Engineer: The target is a C-type lectin domain-containing protein from Eutheria, possibly just one domain of it.

Target sequence: IFTVFVQLLVRRRELDSHVLHVPCLKGWIGFGSKCFYFSEDTRNWTFSQTFCTSLEAVLAQFETKDELNFLIRYKGPFDHWIGLHRESSHHVWQWTDNSKYNASFAITGDATCGYLNDLGVSSARSYTDRKWICSKQIMSPCP

Starting binder sequence: NEIEEFIRNIFRLIRDIREIEEFLRMLQKKRRARRALIRRMRRGRYDDDDRMMLEDIEDEIRRLEAKLQKMIREFQALVAFIIRKLREQQ

This is the structural model for those sequences.
């Protein structure tokens, strides 16, 4: 708990010094143009999506390798649900807003819901329990 | 300095212990879910969906057990490193 708190403070200060953006809400971690929330609890994928939506956010969406690497490092040793899903192993992956996943990063496994492990993005059935990550855009101040 | 490094290593140990404890609680929750599924299947007829769920839970438990062992090994290595550094400081 103490180490996580110190890391959050250091990360927030670094982001504030690099980016001219409105700070993320308390308890959220800024990286690039997004704020991220890392759950302490474990739930299935559907609950996790609903939780993020209730905070006007989504299960984590990312577009760059830098974002992925940050999430993998920051999450620690626990697997976390993210906002990738598909109808079956024969369908393409989509983000929760139904936009197509552009295949920037390989997703391992043959299941229907995406999560992060220590190696990258993998898949599991929606009813299994994991921690989760929410994301939302940082509102940039107008020039 | 050496005192600041020692304090940082102690905080790393505390963090690692808390993470291992939380991970063990998560693993125990999944073991309880496996037991509940097995009990339900024994009381009634089970089908391919039940078998698939059991296989998923067992695979996940095996992966989590392997990861817990890795976390414990890394914790033990940190302890050994700290002890070695203390001995080197006279």
């Amino acid at each position: 708990i103490f180490t996580v708190f110190v890391q959050l403070l250091v990360r927030r200060r670094e982001l504030d010094s690099h980016v001219l953006h409105v700070p993320c809400l308390k308890g959220w971690i800024g990286f690039g143009s997004k704020c991220f929330y890392f759950s302490e609890d474990t739930r299935n994928w559907t609950f996790s999506q609903t939780f993020c939506t209730s905070l006007e956010a989504v299960l984590a969406q990312f577009e760059t390798k830098d974002e992925l690497n940050f999430l993998i490092r920051y999450k620690g040793p626990f697997d976390h649900w993210i906002g990738l899903h598909r109808e079956s192993s024969h369908h393409v992956w989509q983000w929760t807003d139904n936009s197509k996943y552009n295949a920037s990063f390989a997703i391992t496994g043959d299941a229907t819901c995406g999560y992060l492990n220590d190696l990258g993005v993998s898949s599991a059935r929606s009813y299994t329990d994991r921690k989760w990550i929410c994301s939302k855009q940082i509102m940039s101040p107008c020039p | 300095n050496e005192i600041e490094e020692f304090i940082r290593n102690i905080f790393r140990l505390i963090r690692d212990i808390r993470e291992i404890e939380e991970f063990l609680r998560m693993l125990q929750k999944k073991r309880r879910a496996r037991r509940a599924l097995i009990r339900r299947m024994r009381r009634g007829r089970y089908d391919d969906d039940d078998r698939m769920m059991l296989e998923d839970i067992e695979d996940e438990i095996r992966r989590l057990e392997a990861k817990l062992q890795k976390m414990i090994r890394e914790f033990q290595a940190l302890v050994a490193f700290i002890i070695r550094k203390l001995r080197e400081q006279q």

Analyst: Every structure and outcome here comes from computational prediction, with nothing measured in an experiment.

Engineer: Take F23L+D56Y. On binder helix 1, F23 rests against target F78. On helix 2, D56 forms a salt bridge with target R125 and a hydrogen bond to Y127. What happens?

Analyst: The variant ranks far worse than the starting design, our template, and has no reliable bound pose. Tyrosine is bulky and uncharged, so losing the salt bridge is a plausible cause, though the two edits aren't separated.

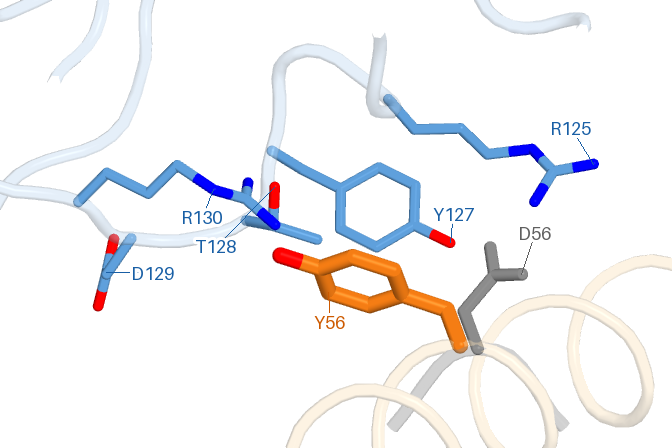
D56Y is overlaid on the template's pose, with the old side chain gray, the new one orange, and target residues including R125 and Y127 blue. Each close-up shows one of several predicted models, with close polar atoms joined by dashes; the text counts only contacts that most of the models share.

Engineer: What about F11L+E60W? Binder F11 has no consistent target contact, while E60, on helix 2, pairs with target R130.

Analyst: Predicted affinity is lower. W60 lies against target D129 and R130 but cannot supply the salt bridge, which may be the cost. Binder K30 trades its backbone hydrogen bond to D129 for a salt bridge, M53 loses target Y127, and K67 loses target D79.

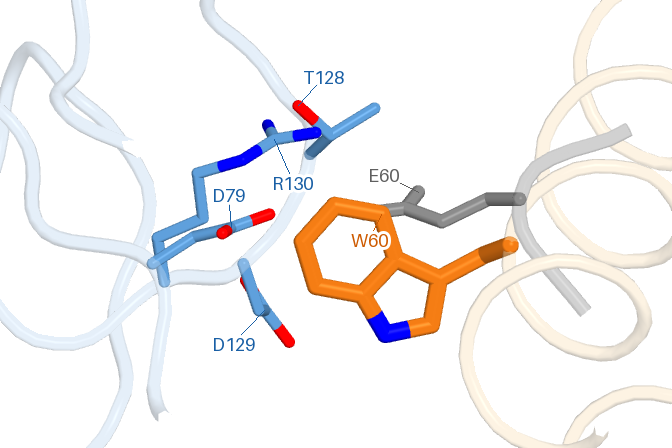
E60W is shown with target D79, D129 and R130.

Engineer: And F11V+E22T+K67A? Binder E22, on helix 1, touches target F78 and pairs with K131. Binder K67, on helix 2, lies against target P77, hydrogen-bonds to its backbone, and bridges to D79 and D118, with the like-charged K75 nearby.

Analyst: It comes out far behind in the prediction, with no dependable placement. Removing salt bridges from both helices at once may be too much.

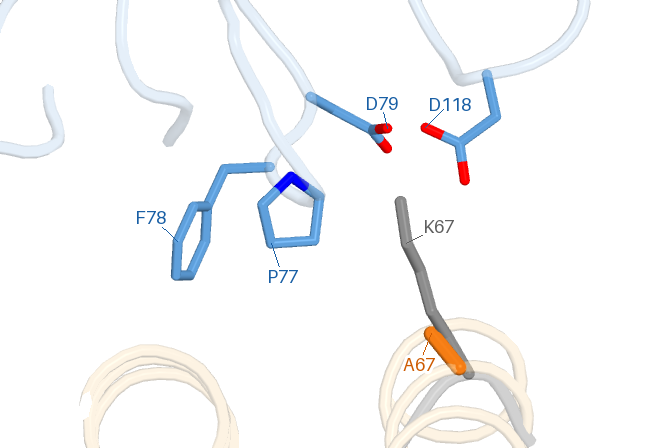
K67A is overlaid on the template's pose near target P77, D79 and D118.

Engineer: How does K30A+L64Y+K67A fare? Besides K67, it changes binder K30, which hydrogen-bonds to the backbone of target D129, and L64, which has no regular partner.

Analyst: It ranks worse, and its pose is uncertain. Alanine cannot make either lysine's polar contacts, but the larger side chain at 64 could also be responsible.

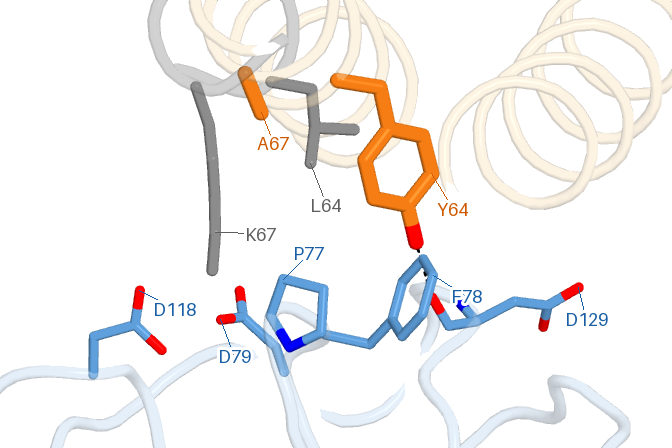
K67A and L64Y appear with target P77, F78, D79 and D118.

Engineer: Consider F11Y+K29L+E60D. Binder F11 is free of the target, K29 only grazes target T42, and E60 pairs with target R130.

Analyst: These edits are predicted to impair binding. The shorter D60 still reaches R130, L29 has no lasting contact, and binder K67 loses its bridge to target D79. A shorter acid might shift the helix, but the contacts don't single out a cause.

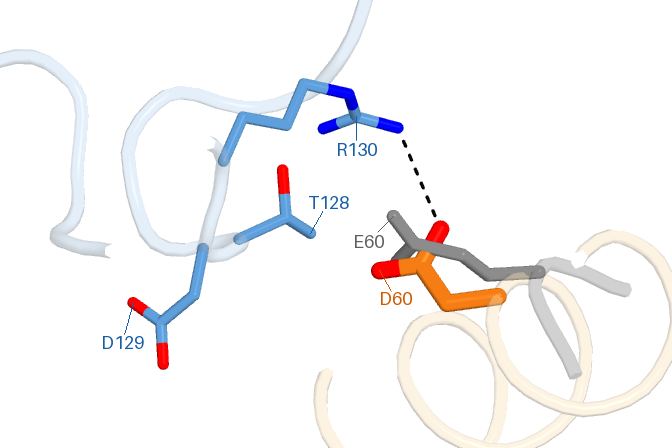
E60D is shown beside target T128, D129 and R130.

Engineer: What does F11E+K67N do? Of the two original residues, only K67 engages the target, at P77, D79 and D118.

Analyst: That variant comes out behind in the prediction. N67 just brushes P77, and E11 finds no partner. The lost salt bridges may matter, but so may putting a charge in place of hydrophobic F11.

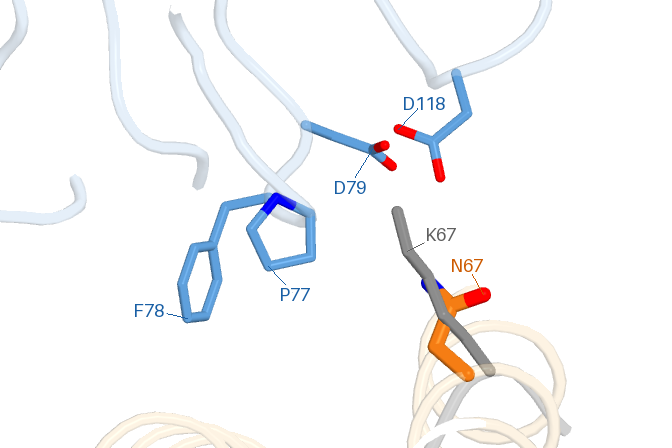
K67N is drawn with target P77, D79 and D118.

Engineer: And F11I+E22V+K67W? Along with F11, this replaces the binder's partner for target F78 and K131, and its partner for P77, D79 and D118.

Analyst: Predicted affinity is much lower, and no clear pose emerges. Hydrophobic side chains probably cannot stand in for both sets of charge pairs, and tryptophan may crowd the site.

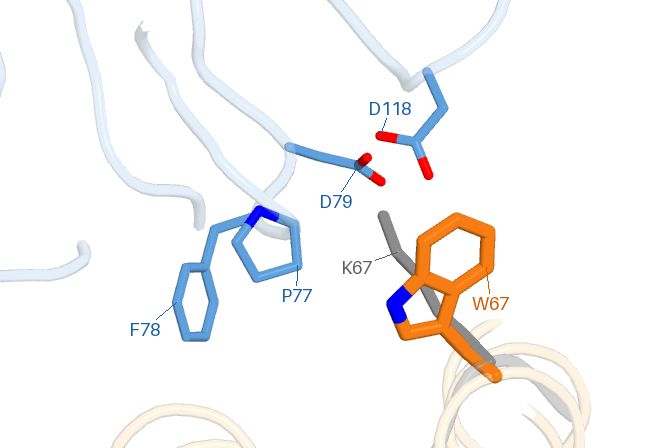
K67W is overlaid on the template's pose beside target P77, F78, D79 and D118.

Engineer: What about K30S+K67A? Binder K30 holds the backbone of target D129, and K67 reaches target P77 and the two aspartates.

Analyst: It ranks about level, so the template stays. Neither new residue keeps a contact, and binder M71 leaves P77. However, binder E22 now packs against target K131, while binder M26 and K29 engage target T42, which may compensate. K67 is thus dispensable in this setting, and its loss alone doesn't explain the earlier setbacks.

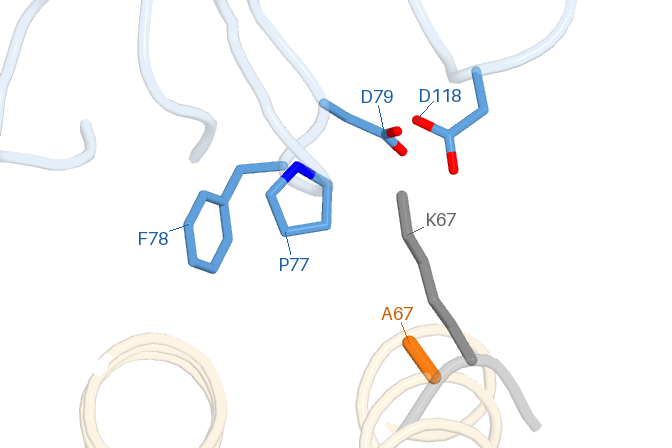
K67A appears with target P77, F78, D79 and D118.

Engineer: How about F11W+D56Q? Binder F11 has no regular partner, and D56 bonds to target R125 and Y127.

Analyst: It ranks far worse, without a trustworthy pose. Glutamine can hydrogen-bond, but it is longer and neutral, which suggests that polarity alone is insufficient here. A contribution from F11W can't be excluded.

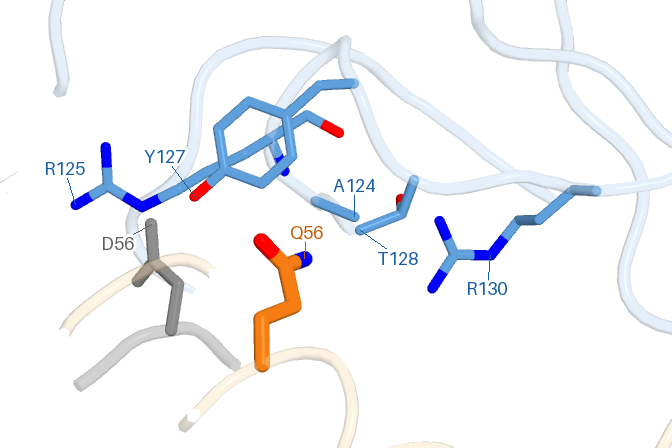
D56Q is shown near target R125, Y127 and T128.

Engineer: Take E19N+A33K, both on helix 1. Binder E19 lies against target P77, and A33 has no consistent contact.

Analyst: This pair is predicted to improve binding and becomes the template. N19 touches both P77 and F78 of the target, K33 forms a salt bridge with target D129, and binder D56 adds packing against target Y127. Lysine likely reaches an acid that alanine could not use, while a neutral amide may suit the nonpolar P77 and F78 patch. Either edit could carry the gain.

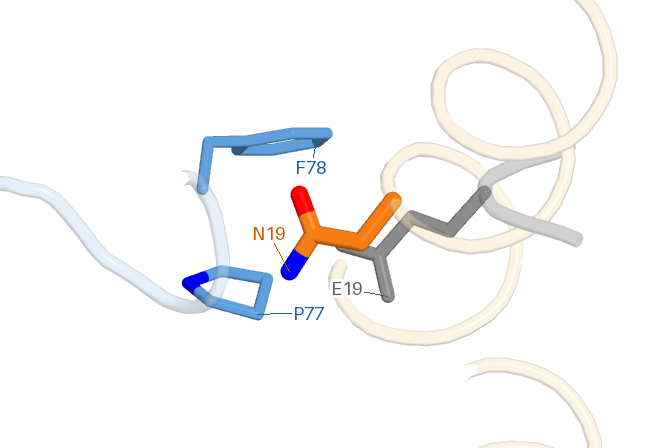
E19N is drawn beside target P77 and F78.

Engineer: What happens with D56I+E60W? In this template, binder D56 contacts target R125 and Y127, while E60 touches target T128 and pairs with R130.

Analyst: The variant falls far behind in the prediction and cannot be placed reliably. Both target arginines lose their acidic partners, and hydrophobic bulk seems a poor substitute.

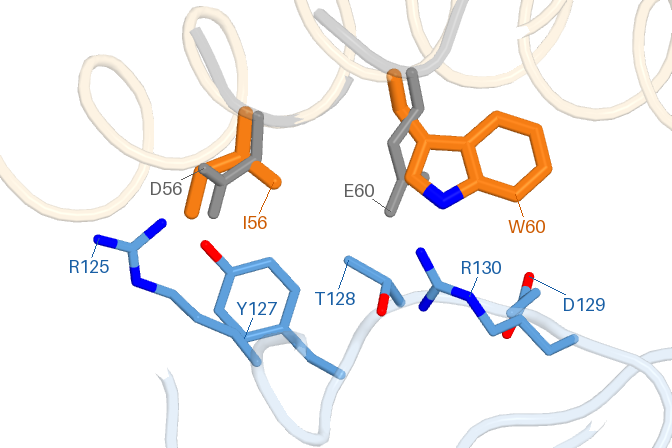
D56I and E60W are overlaid on the template's pose near target R125, Y127 and R130.

Engineer: And K29G+K67F? Binder K29 now hydrogen-bonds to target T42, and K67 contacts target P77 and D118.

Analyst: Predicted affinity drops sharply, with no settled pose. Glycine may weaken helix 1. It also removes a side chain that engages T42, one of the contacts that may offset losing K67 in K30S+K67A.

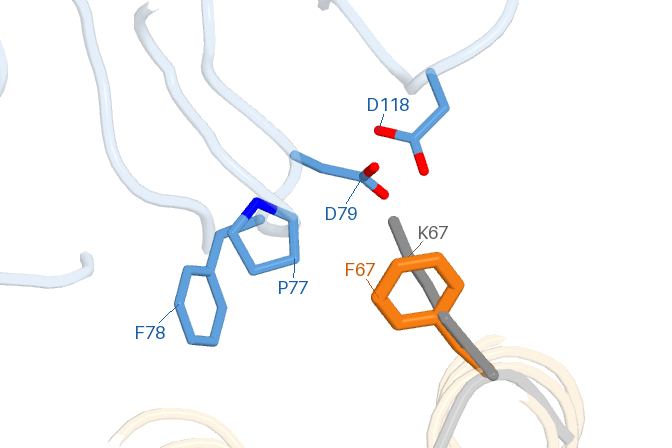
K67F appears with target P77, F78, D79 and D118.

Engineer: Consider D56H+E60R, at the binder acids paired with target R125 and R130.

Analyst: It ranks far worse, and the binding pose is unresolved. Histidine is mostly neutral and arginine positive, so the edits probably remove two attractions and add repulsion near R130.

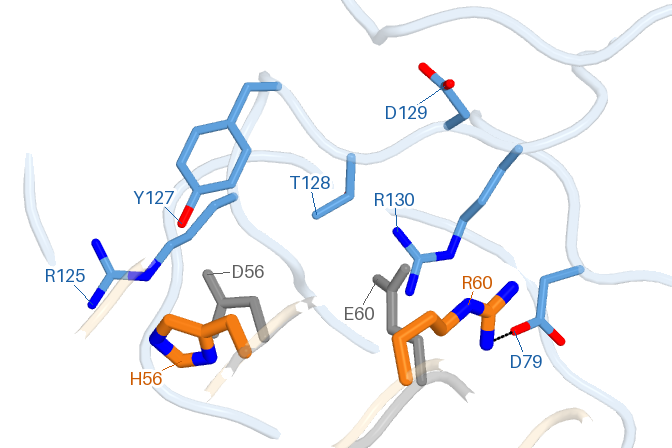
D56H and E60R are shown with target R125, Y127 and R130.

Engineer: What about I10L+K33R? Binder I10 has no stable target contact, and K33 pairs with target D129.

Analyst: Predicted affinity is essentially unchanged, and the template is kept. R33 makes the same salt bridge, and L10 remains without a partner. Either long, positive side chain appears to serve at 33.

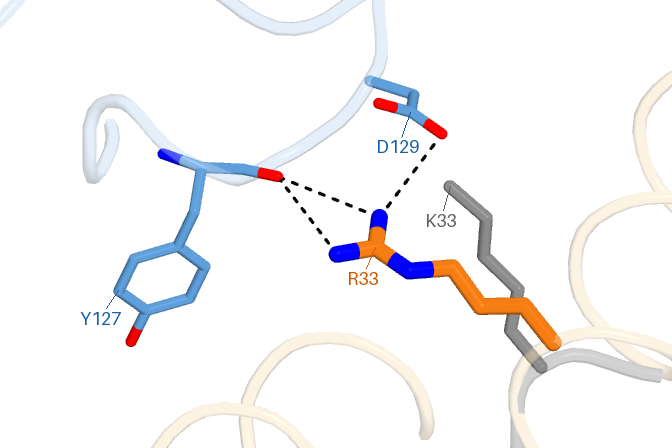
K33R is drawn with target Y127 and D129.

Engineer: How does M52Q+R63Q do? Both sit on binder helix 2, where M52 rests against target R125 and R63 currently has no steady partner.

Analyst: It comes out ahead in the prediction and is the new template. Q52 still lies against R125, and Q63 makes no lasting contact. Binder E22 gains packing with target K131, while D56 loses its packing with R125 but keeps the salt bridge. Glutamine may suit a charged neighbour better than methionine does. Removing R63, which sits near target R130 in the starting design, might also ease repulsion.

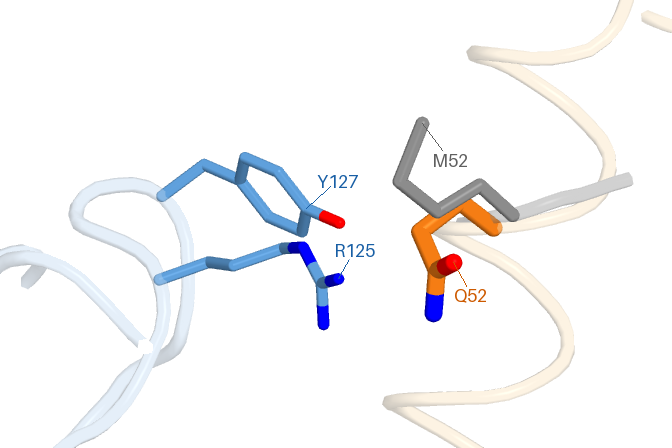
M52Q is shown beside target R125 and Y127.

Engineer: And E65Q+F75Y+L86M? None of these binder helix 2 residues consistently touches the target.

Analyst: The ranking is about the same, so these edits aren't carried forward. The replacements also stay clear of the target, which probably explains the lack of effect.

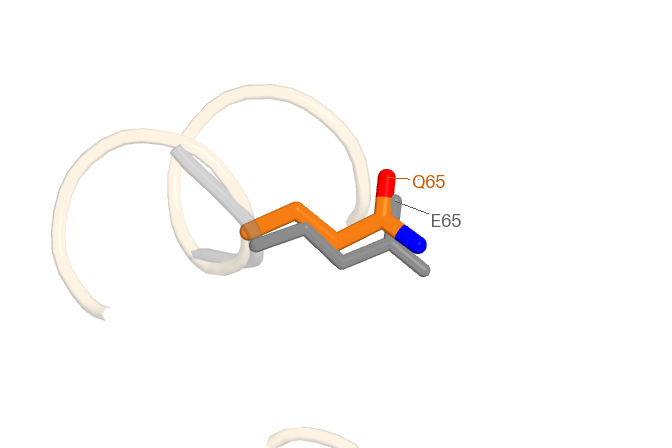
E65Q is shown with no target residue close enough to draw.

Engineer: Take F23L+M26L+M71E. Binder F23 now touches target P77 and F78, M26 touches target T42 and F78, and M71, on helix 2, meets P77.

Analyst: Predicted affinity is higher, and this becomes the template. Both leucines sit against F78, and E71 still meets P77, though binder K29 loses a hydrogen bond to the backbone of target T42. Leucine favors helices and may fit the ring well, but the contacts don't clearly explain the gain. Since F23L is tolerated here, D56Y looks the likelier problem in the first variant.

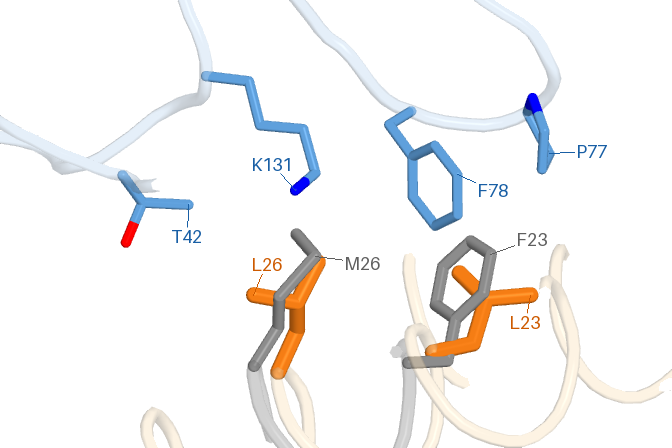
M26L and F23L appear with target T42, P77, F78 and K131.

Engineer: What about R25K+D56S? Binder R25 lies near the like-charged target K131. D56 bonds to target R125 and Y127 and also touches T128.

Analyst: The pair is predicted to impair binding severely, leaving no convincing pose. R25K preserves charge, so suspicion falls on serine, which lacks aspartate's charge and reach.

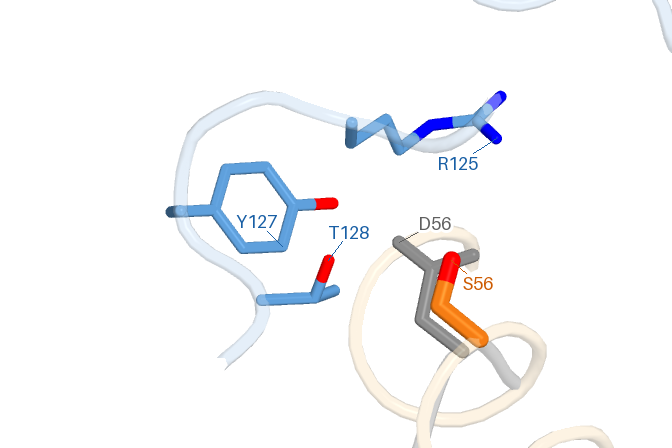
D56S is drawn with target R125, Y127 and T128.

Engineer: And E22V+L26R+M53F? Binder E22 contacts target F78 and K131, L26 rests on F78, and M53, on helix 2, lies against target Y127.

Analyst: It ranks far worse, with no reliable placement. Valine cannot pair with K131, arginine brings charge to a hydrophobic contact, and phenylalanine may crowd Y127. Any of these could contribute.

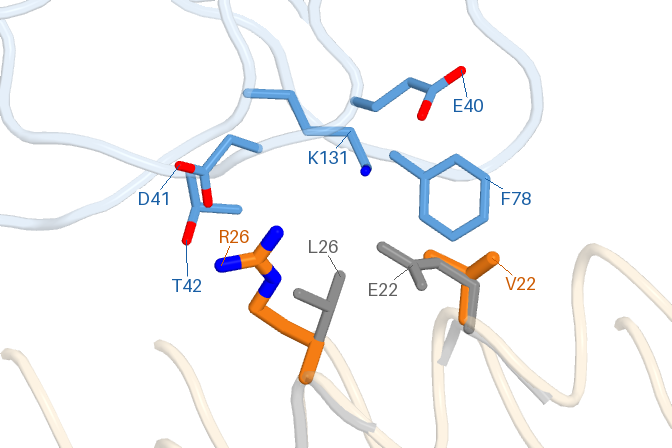
L26R and E22V are overlaid on the template's pose near target T42, F78 and K131.

Engineer: Which design is best overall?

Analyst: The template carrying E19N+F23L+M26L+A33K+M52Q+R63Q+M71E. It ranks far better than the start, and its interface is predicted with confidence.

Final sequence: NEIEEFIRNIFRLIRDIRNIEELLRLLQKKRRKRRALIRRMRRGRYDDDDRQMLEDIEDEIRQLEAKLQKEIREFQALVAFIIRKLREQQ

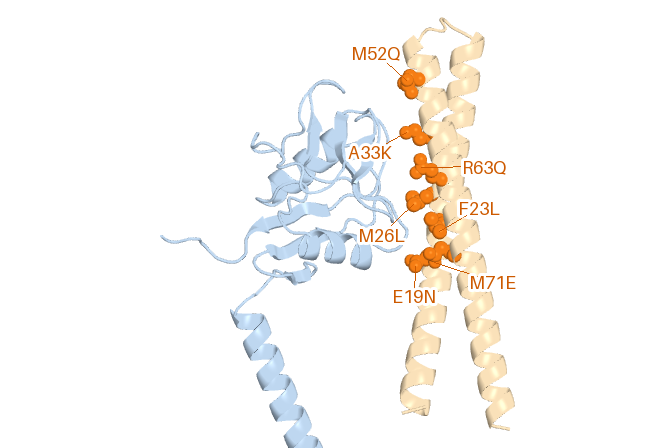
The final complex shows the target in pale blue and the binder in pale orange, with side chains that differ from the start as orange spheres.

Engineer: What does this target want from a binder?

Analyst: The predictions favor two helices that match the charges on the target's loops and cover its P77 and F78 patch. On helix 2, they favor aspartate at 56 for target R125 and Y127, and glutamate at 60 for target R130. Every variant replacing D56 ranks far worse, although each carries another edit. Binder Q52 adds packing and, in the final design, a hydrogen bond to R125, while M53 covers Y127.

On helix 1, they favor an acid at 22 for target K131 and lysine or arginine at 33 for target D129. Binder N19, L23 and L26 surround F78, with N19 and helix 2's E71 against P77. Binder K29, K30 and K67 add polar contacts, though the latter two can be given up together in one setting.

The predictions argue against removing or reversing the charges at 22, 56 and 60, and against combinations that put an aromatic residue at 67, glycine at 29 or arginine at 26. Because the edits come in groups, each preference for a single position remains an inference.